# Substitutions in a nanobody against TusB

The starting design is a nanobody (VHH) modelled against TusB, a sulfurtransferase complex subunit from Gammaproteobacteria. It covers a helix of the target and runs alongside a neighbouring strand.

Target sequence: MSTTLHILFSAELPPALARLWSPGDSLLLAGAAVTLALRARPDGGQPATALPAPVFALAADVQARGLGERWPAGTPLLEAEDWVRLVTRHDKSLSWS

Starting nanobody: QLQLVESGGGLVQAGGSLRLSCTASGRLAFTGWFRQGPGKEREFVALIYSPTGTTYYADSVKGRFTISRDNAKNTLYLQMNSLKSEDTAVYYCAALAYLDRILEVYLYWGKGTRVTVSS

Numbering is sequential along each chain and follows no antibody scheme. Binder residues F30, F34, L47, L96 and L107 surround a hydrophobic patch formed by W83, V84 and V87 of the target helix. Binder L103 and V105 make backbone hydrogen bonds to target S95 and S93, respectively, while binder F30 and Y49 meet the target's loop residue F9.

All structures and binding effects here are computed estimates that would need testing by experiment. Each step alters the nanobody and is compared with the reference, the best design up to that point.

## Step 1: L96A

L96A is predicted to bind worse than the starting design, which remains the reference. Leucine rests against target W83 and V87, whereas the alanine variant cannot be placed reliably. A methyl group is probably too short to fill that space.

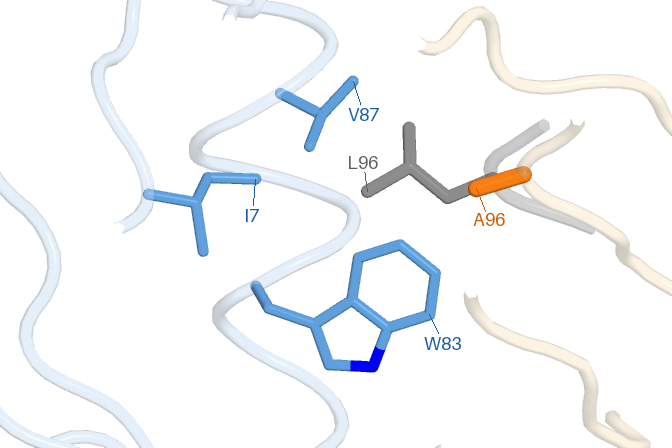
L96A laid onto the earlier pose near target I7, W83 and V87, with the old side chain gray, the new one orange and target residues blue. Dashes in these pictures mark polar contacts in a single prediction; the text follows the consensus of the predictions, so the two can differ.

## Step 2: L96I

L96I is also a poorer predicted binder and is set aside. Its position on the target is uncertain. Isoleucine matches leucine in size but branches closer to the backbone, suggesting that shape matters beside target W83 and V87.

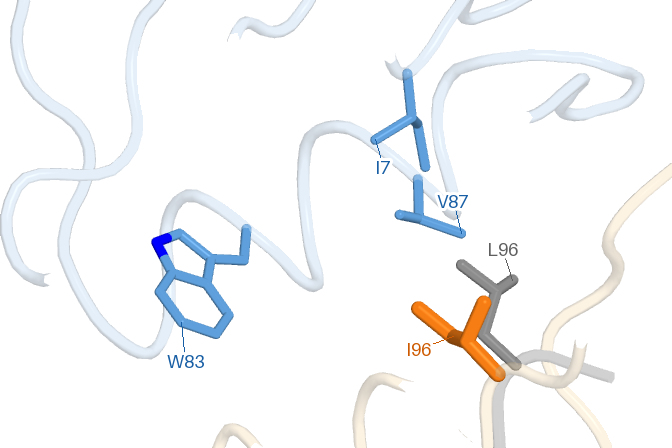
L96I beside target I7, W83 and V87.

## Step 3: Y49V

Y49V is predicted to bind far better and becomes the reference. Valine keeps the contact that tyrosine makes with target F9. Elsewhere, binder F30 now reaches target I7, and binder F34 and A94 reach target W83. Removing the bulky ring plausibly lets the surrounding surface settle closer.

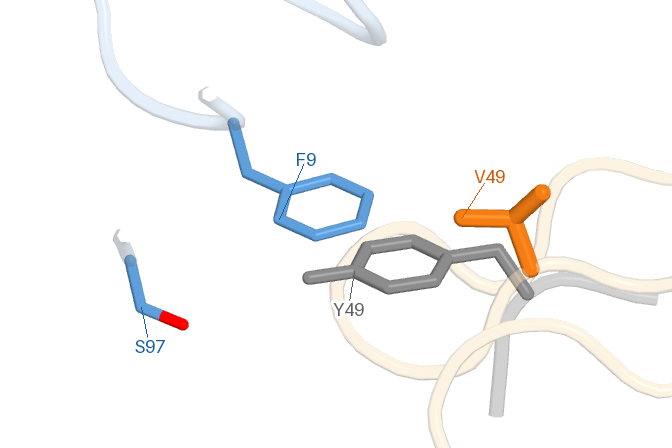
Y49V with target F9 and S97.

## Step 4: Y98F

Y98F leaves predicted binding about the same, so the reference keeps tyrosine. Phenylalanine still lies against target S95 but lacks the hydroxyl that hydrogen-bonds to it. That bond appears to add little, perhaps because water competes for both partners.

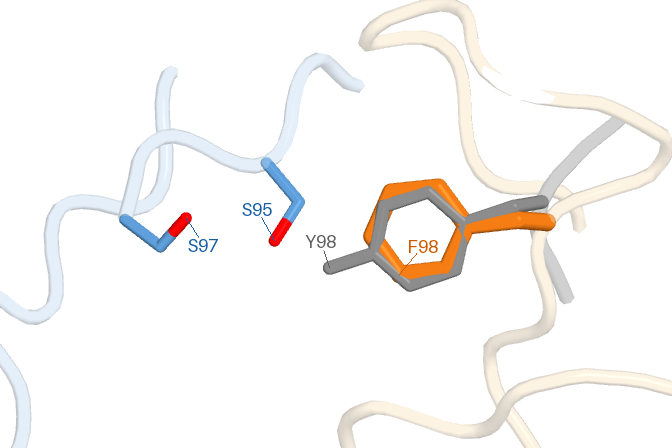
Y98F next to target S95 and S97.

## Step 5: T54S/A97E/E104Q

T54S/A97E/E104Q is a far poorer predicted binder and is dropped. In the reference, binder T54 grazes target D61, A97 has no lasting contact, and E104 forms a salt bridge with target K92 while touching L94. The variant has no dependable placement. Losing the charge pair or adding a charge at 97 could be responsible, but the effects cannot be separated.

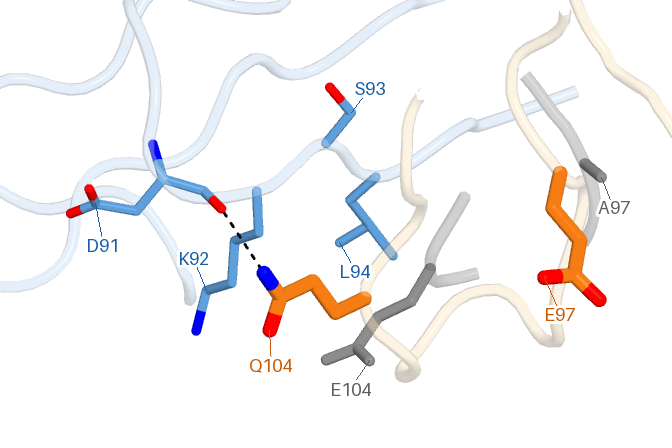
E104Q and A97E with target D91, K92, S93 and L94.

## Step 6: V49T/Y98F/L103G

With V49T/Y98F/L103G, the nanobody is predicted to bind worse, and the reference stands. Glycine keeps the backbone bond to target S95 but gives up leucine's contacts with target L94 and W96. Binder T49 leaves target F9 and only brushes L58. Target S95 also loses its hydrogen bond from binder position 98 and its contact with V105. Since Y98F alone changes little, the lost hydrophobic packing at 49 or 103 is the likelier cause.

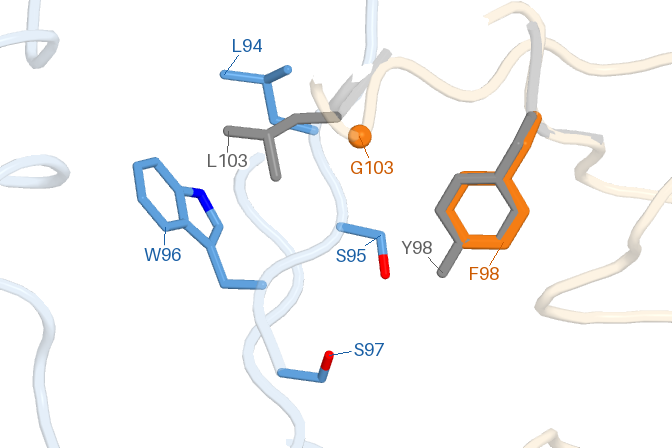
L103G and Y98F along target L94, S95, W96 and S97.

## Step 7: A94W

A94W is predicted to bind far worse, so alanine stays. Alanine touches target W83, whereas tryptophan meets V84 instead. Binder F34 parts from target W83, binder P51 parts from target F9, and Y98 loses its hydrogen bond. The large ring may wedge the surfaces apart.

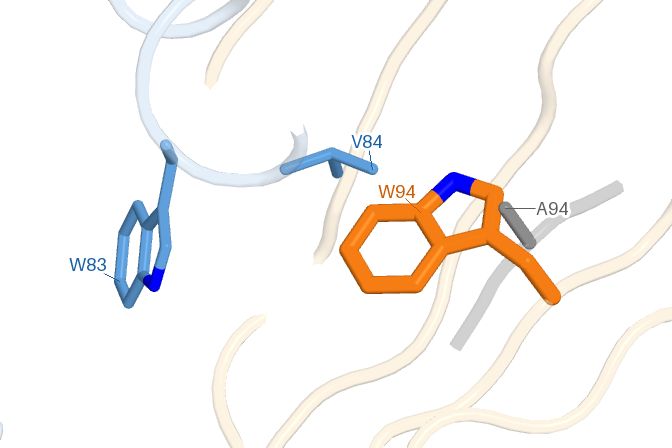
A94W beside target W83 and V84.

## Step 8: F30N

F30N gives a much poorer predicted binder and is not kept. Phenylalanine sits among target I7, F9, L58 and W83, and with asparagine no clear binding arrangement emerges. A small polar amide would probably fill this hydrophobic hollow badly and find few hydrogen-bond partners.

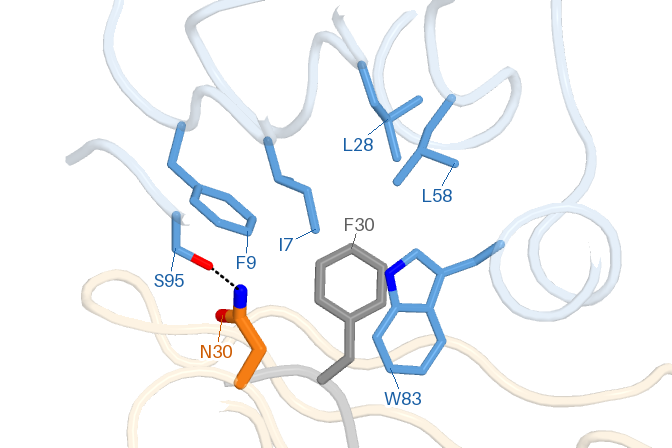
F30N among target I7, F9, L28, L58, W83 and S95.

## Step 9: L96Y

L96Y is predicted to bind far worse, and leucine is retained. The model cannot settle on a placement, so it is unclear what replaces the contacts with target W83 and V87. Smaller, differently branched and larger residues all fall short here, which suggests a space closely fitted to leucine.

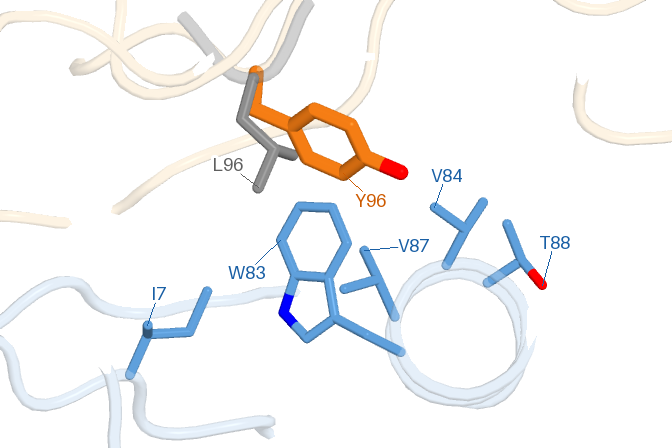
L96Y with target I7, W83, V84, V87 and T88.

## Step 10: V49I/L96I/V105Y

The combination V49I/L96I/V105Y is a far poorer predicted binder and is discarded. In the reference, V49 touches target F9, L96 meets the helix, and V105 lies along target S93 and S95. The variant's contacts are too uncertain to interpret. L96I is unfavourable alone, and extra bulk at 49 or 105 may add to the cost.

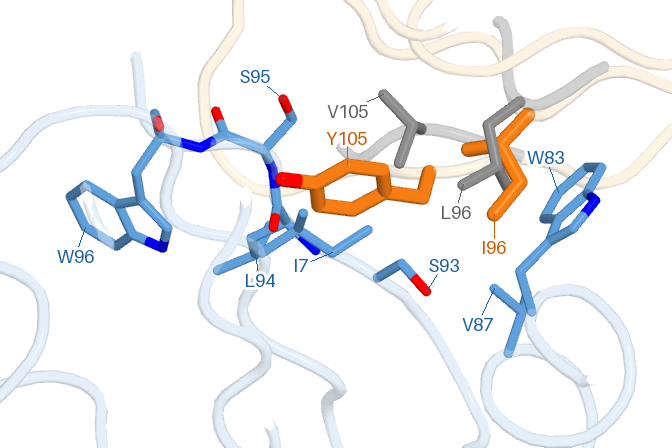
V105Y and L96I laid onto the earlier pose, with target I7, W83, V87 and S93 through W96.

## Step 11: A29V/L99T/Y106K

A29V/L99T/Y106K is predicted to bind far better, and all three join Y49V in the reference. Binder A29 only skims target S95, whereas valine rests against target F9. Positions 99 and 106 make no persistent target contact before or after. Meanwhile, binder F30 gives up target I7 and F9, and E104 gives up target L94. The new hydrophobic contact is a plausible contributor, but no variant isolates it, and the contacts do not fully explain so large a gain.

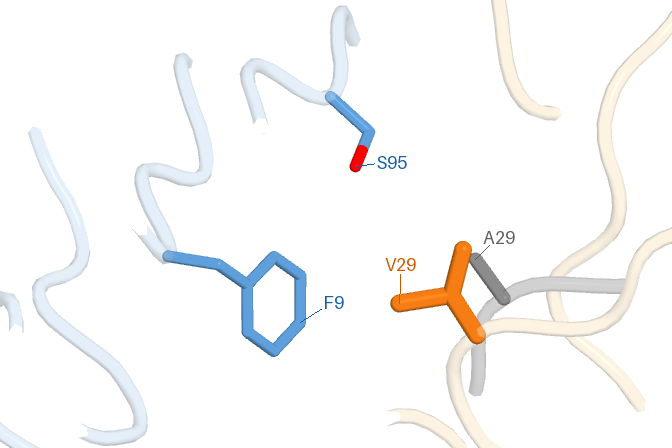
A29V with target F9 and S95.

## Step 12: Y56F/V105A/L107Y

Y56F/V105A/L107Y is predicted to bind far worse, leaving the reference unchanged. Beforehand, binder Y56 touches target A60 and A80 and hydrogen-bonds to D61, V105 lines the strand, and L107 now meets target W83 and V84. The variant has no trustworthy pose. Reduced packing at the strand or crowding at the helix could explain this, though neither is tested alone.

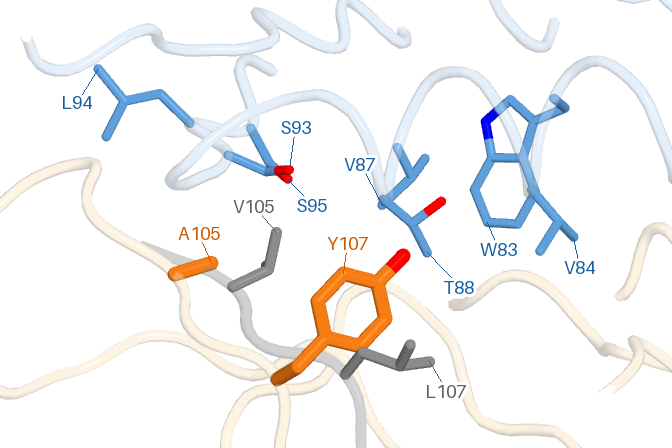
L107Y and V105A with target W83, V84, V87, T88 and S93 through S95.

## Step 13: F30V

F30V makes a poorer predicted binder, so phenylalanine stays. The ring contacts target L28 and W83 in this reference, while valine reaches only W83. Binder F34 and L47 also lose target W83, and P51 loses target F9, although Y56 gains packing against target D61. Together with F30N, this suggests that position 30 needs size as well as hydrophobicity.

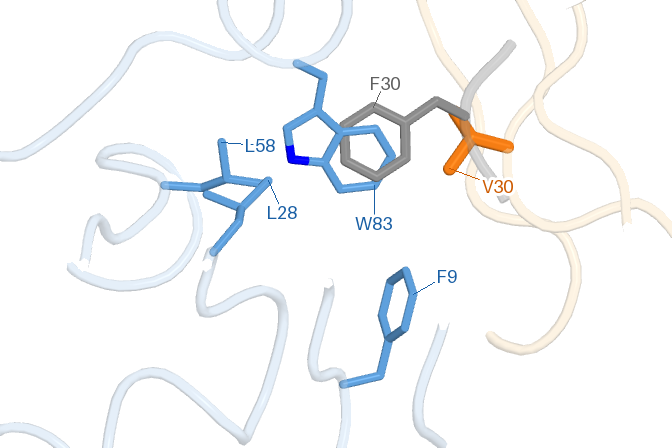
F30V among target F9, L28, L58 and W83.

## Step 14: V49I/A94G/L107K

V49I/A94G/L107K is predicted to bind much worse and is not carried forward. Isoleucine still touches target F9, but glycine loses alanine's contact with target W83. Lysine trades leucine's packing against target W83 and V84 for a hydrogen bond to T88. Binder F34 also loses target W83, though L96 regains it and F30 regains target F9. Poorer hydrophobic coverage of the helix is a likely cause, with no single substitution clearly responsible.

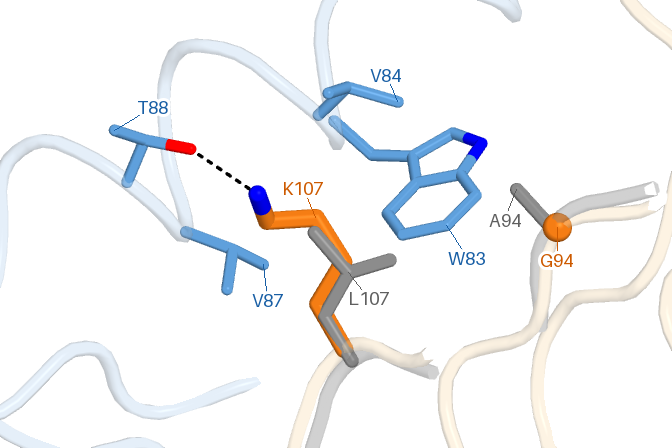
L107K and A94G beside target W83, V84, V87 and T88.

## Step 15: Y56L

Y56L is predicted to bind about as well as the reference, which keeps tyrosine. Leucine preserves the contacts with target A60 and A80 but cannot hydrogen-bond to D61. Binder T54 forms a bond to that aspartate instead, which may compensate.

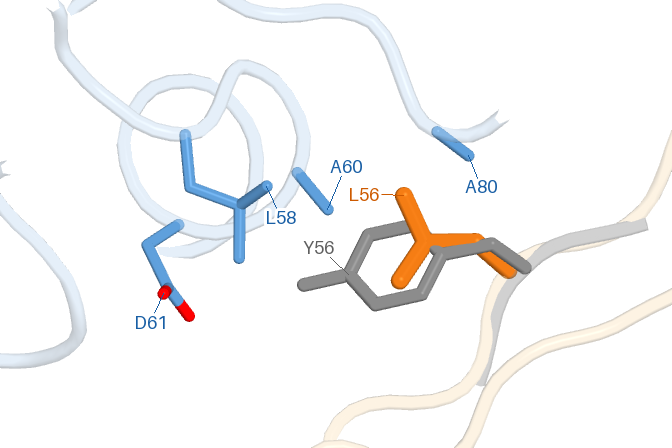
Y56L with target L58, A60, D61 and A80.

## Step 16: L47I/P51R/V105I

L47I/P51R/V105I yields a far poorer predicted binder and is set aside. Binder L47 sits against target A80 and W83, whereas isoleucine merely grazes A80 and V84. Arginine loses proline's contact with target F9 and hardly reaches S97. Binder I105 keeps the strand contacts and adds target L94, and Y56 gains target L58. However, binder F30 loses target L28, and F34 and A94 lose target W83. The losses around W83 and F9 seem to outweigh the gains, though each substitution's share is unknown.

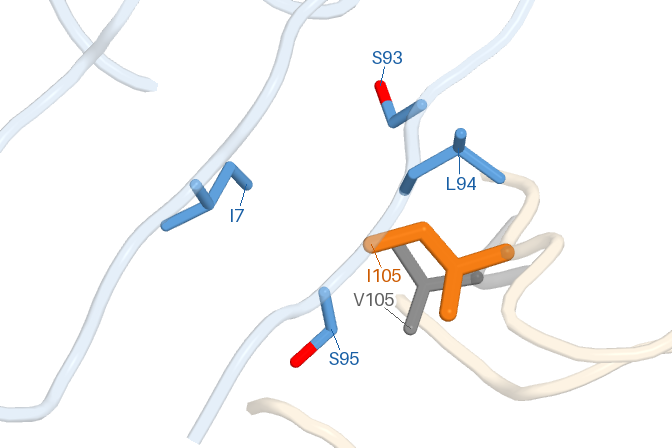
V105I beside target I7, S93, L94 and S95.

## The final design: A29V/Y49V/L99T/Y106K

The best design of the series carries A29V/Y49V/L99T/Y106K. It is predicted to bind far better than the start, and its interface is modelled with confidence.

Final nanobody: QLQLVESGGGLVQAGGSLRLSCTASGRLVFTGWFRQGPGKEREFVALIVSPTGTTYYADSVKGRFTISRDNAKNTLYLQMNSLKSEDTAVYYCAALAYTDRILEVKLYWGKGTRVTVSS

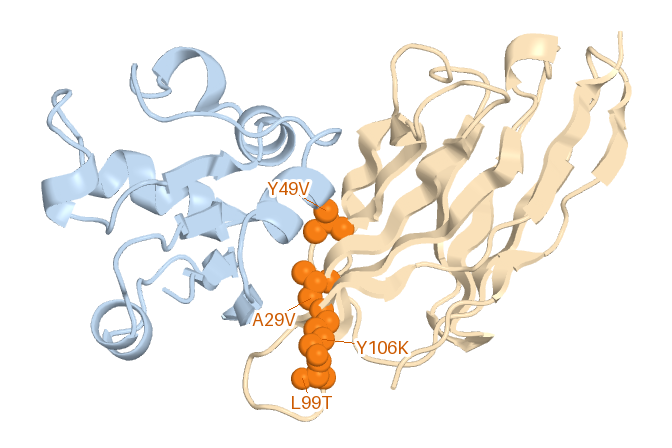
The final complex, with the target pale blue, the binder pale orange and side chains that differ from the start as orange spheres.

## What TusB wants from a binder

The predictions favour a closely fitted hydrophobic surface over target W83, V84, V87 and F9. Single substitutions give the clearest guidance for the binder: a large nonpolar ring at 30, leucine at 96, a small residue such as alanine at 94, and compact valine in preference to tyrosine at 49.

Combined substitutions give more tentative support to binder V29 and P51 against target F9, and to L47 and L107 against the helix. They also favour L103 and V105, which pair backbone hydrogen bonds with side-chain packing along the target strand. Binder positions 56 and 98 are more tolerant, accepting leucine and phenylalanine, respectively, with little change in predicted binding.

The predictions argue against bulky rings at binder positions 49, 94 and 96, small or polar residues at 30, and a shortened or differently branched side chain at 96. More broadly, they disfavour gaining a peripheral contact at the expense of the packing around target W83.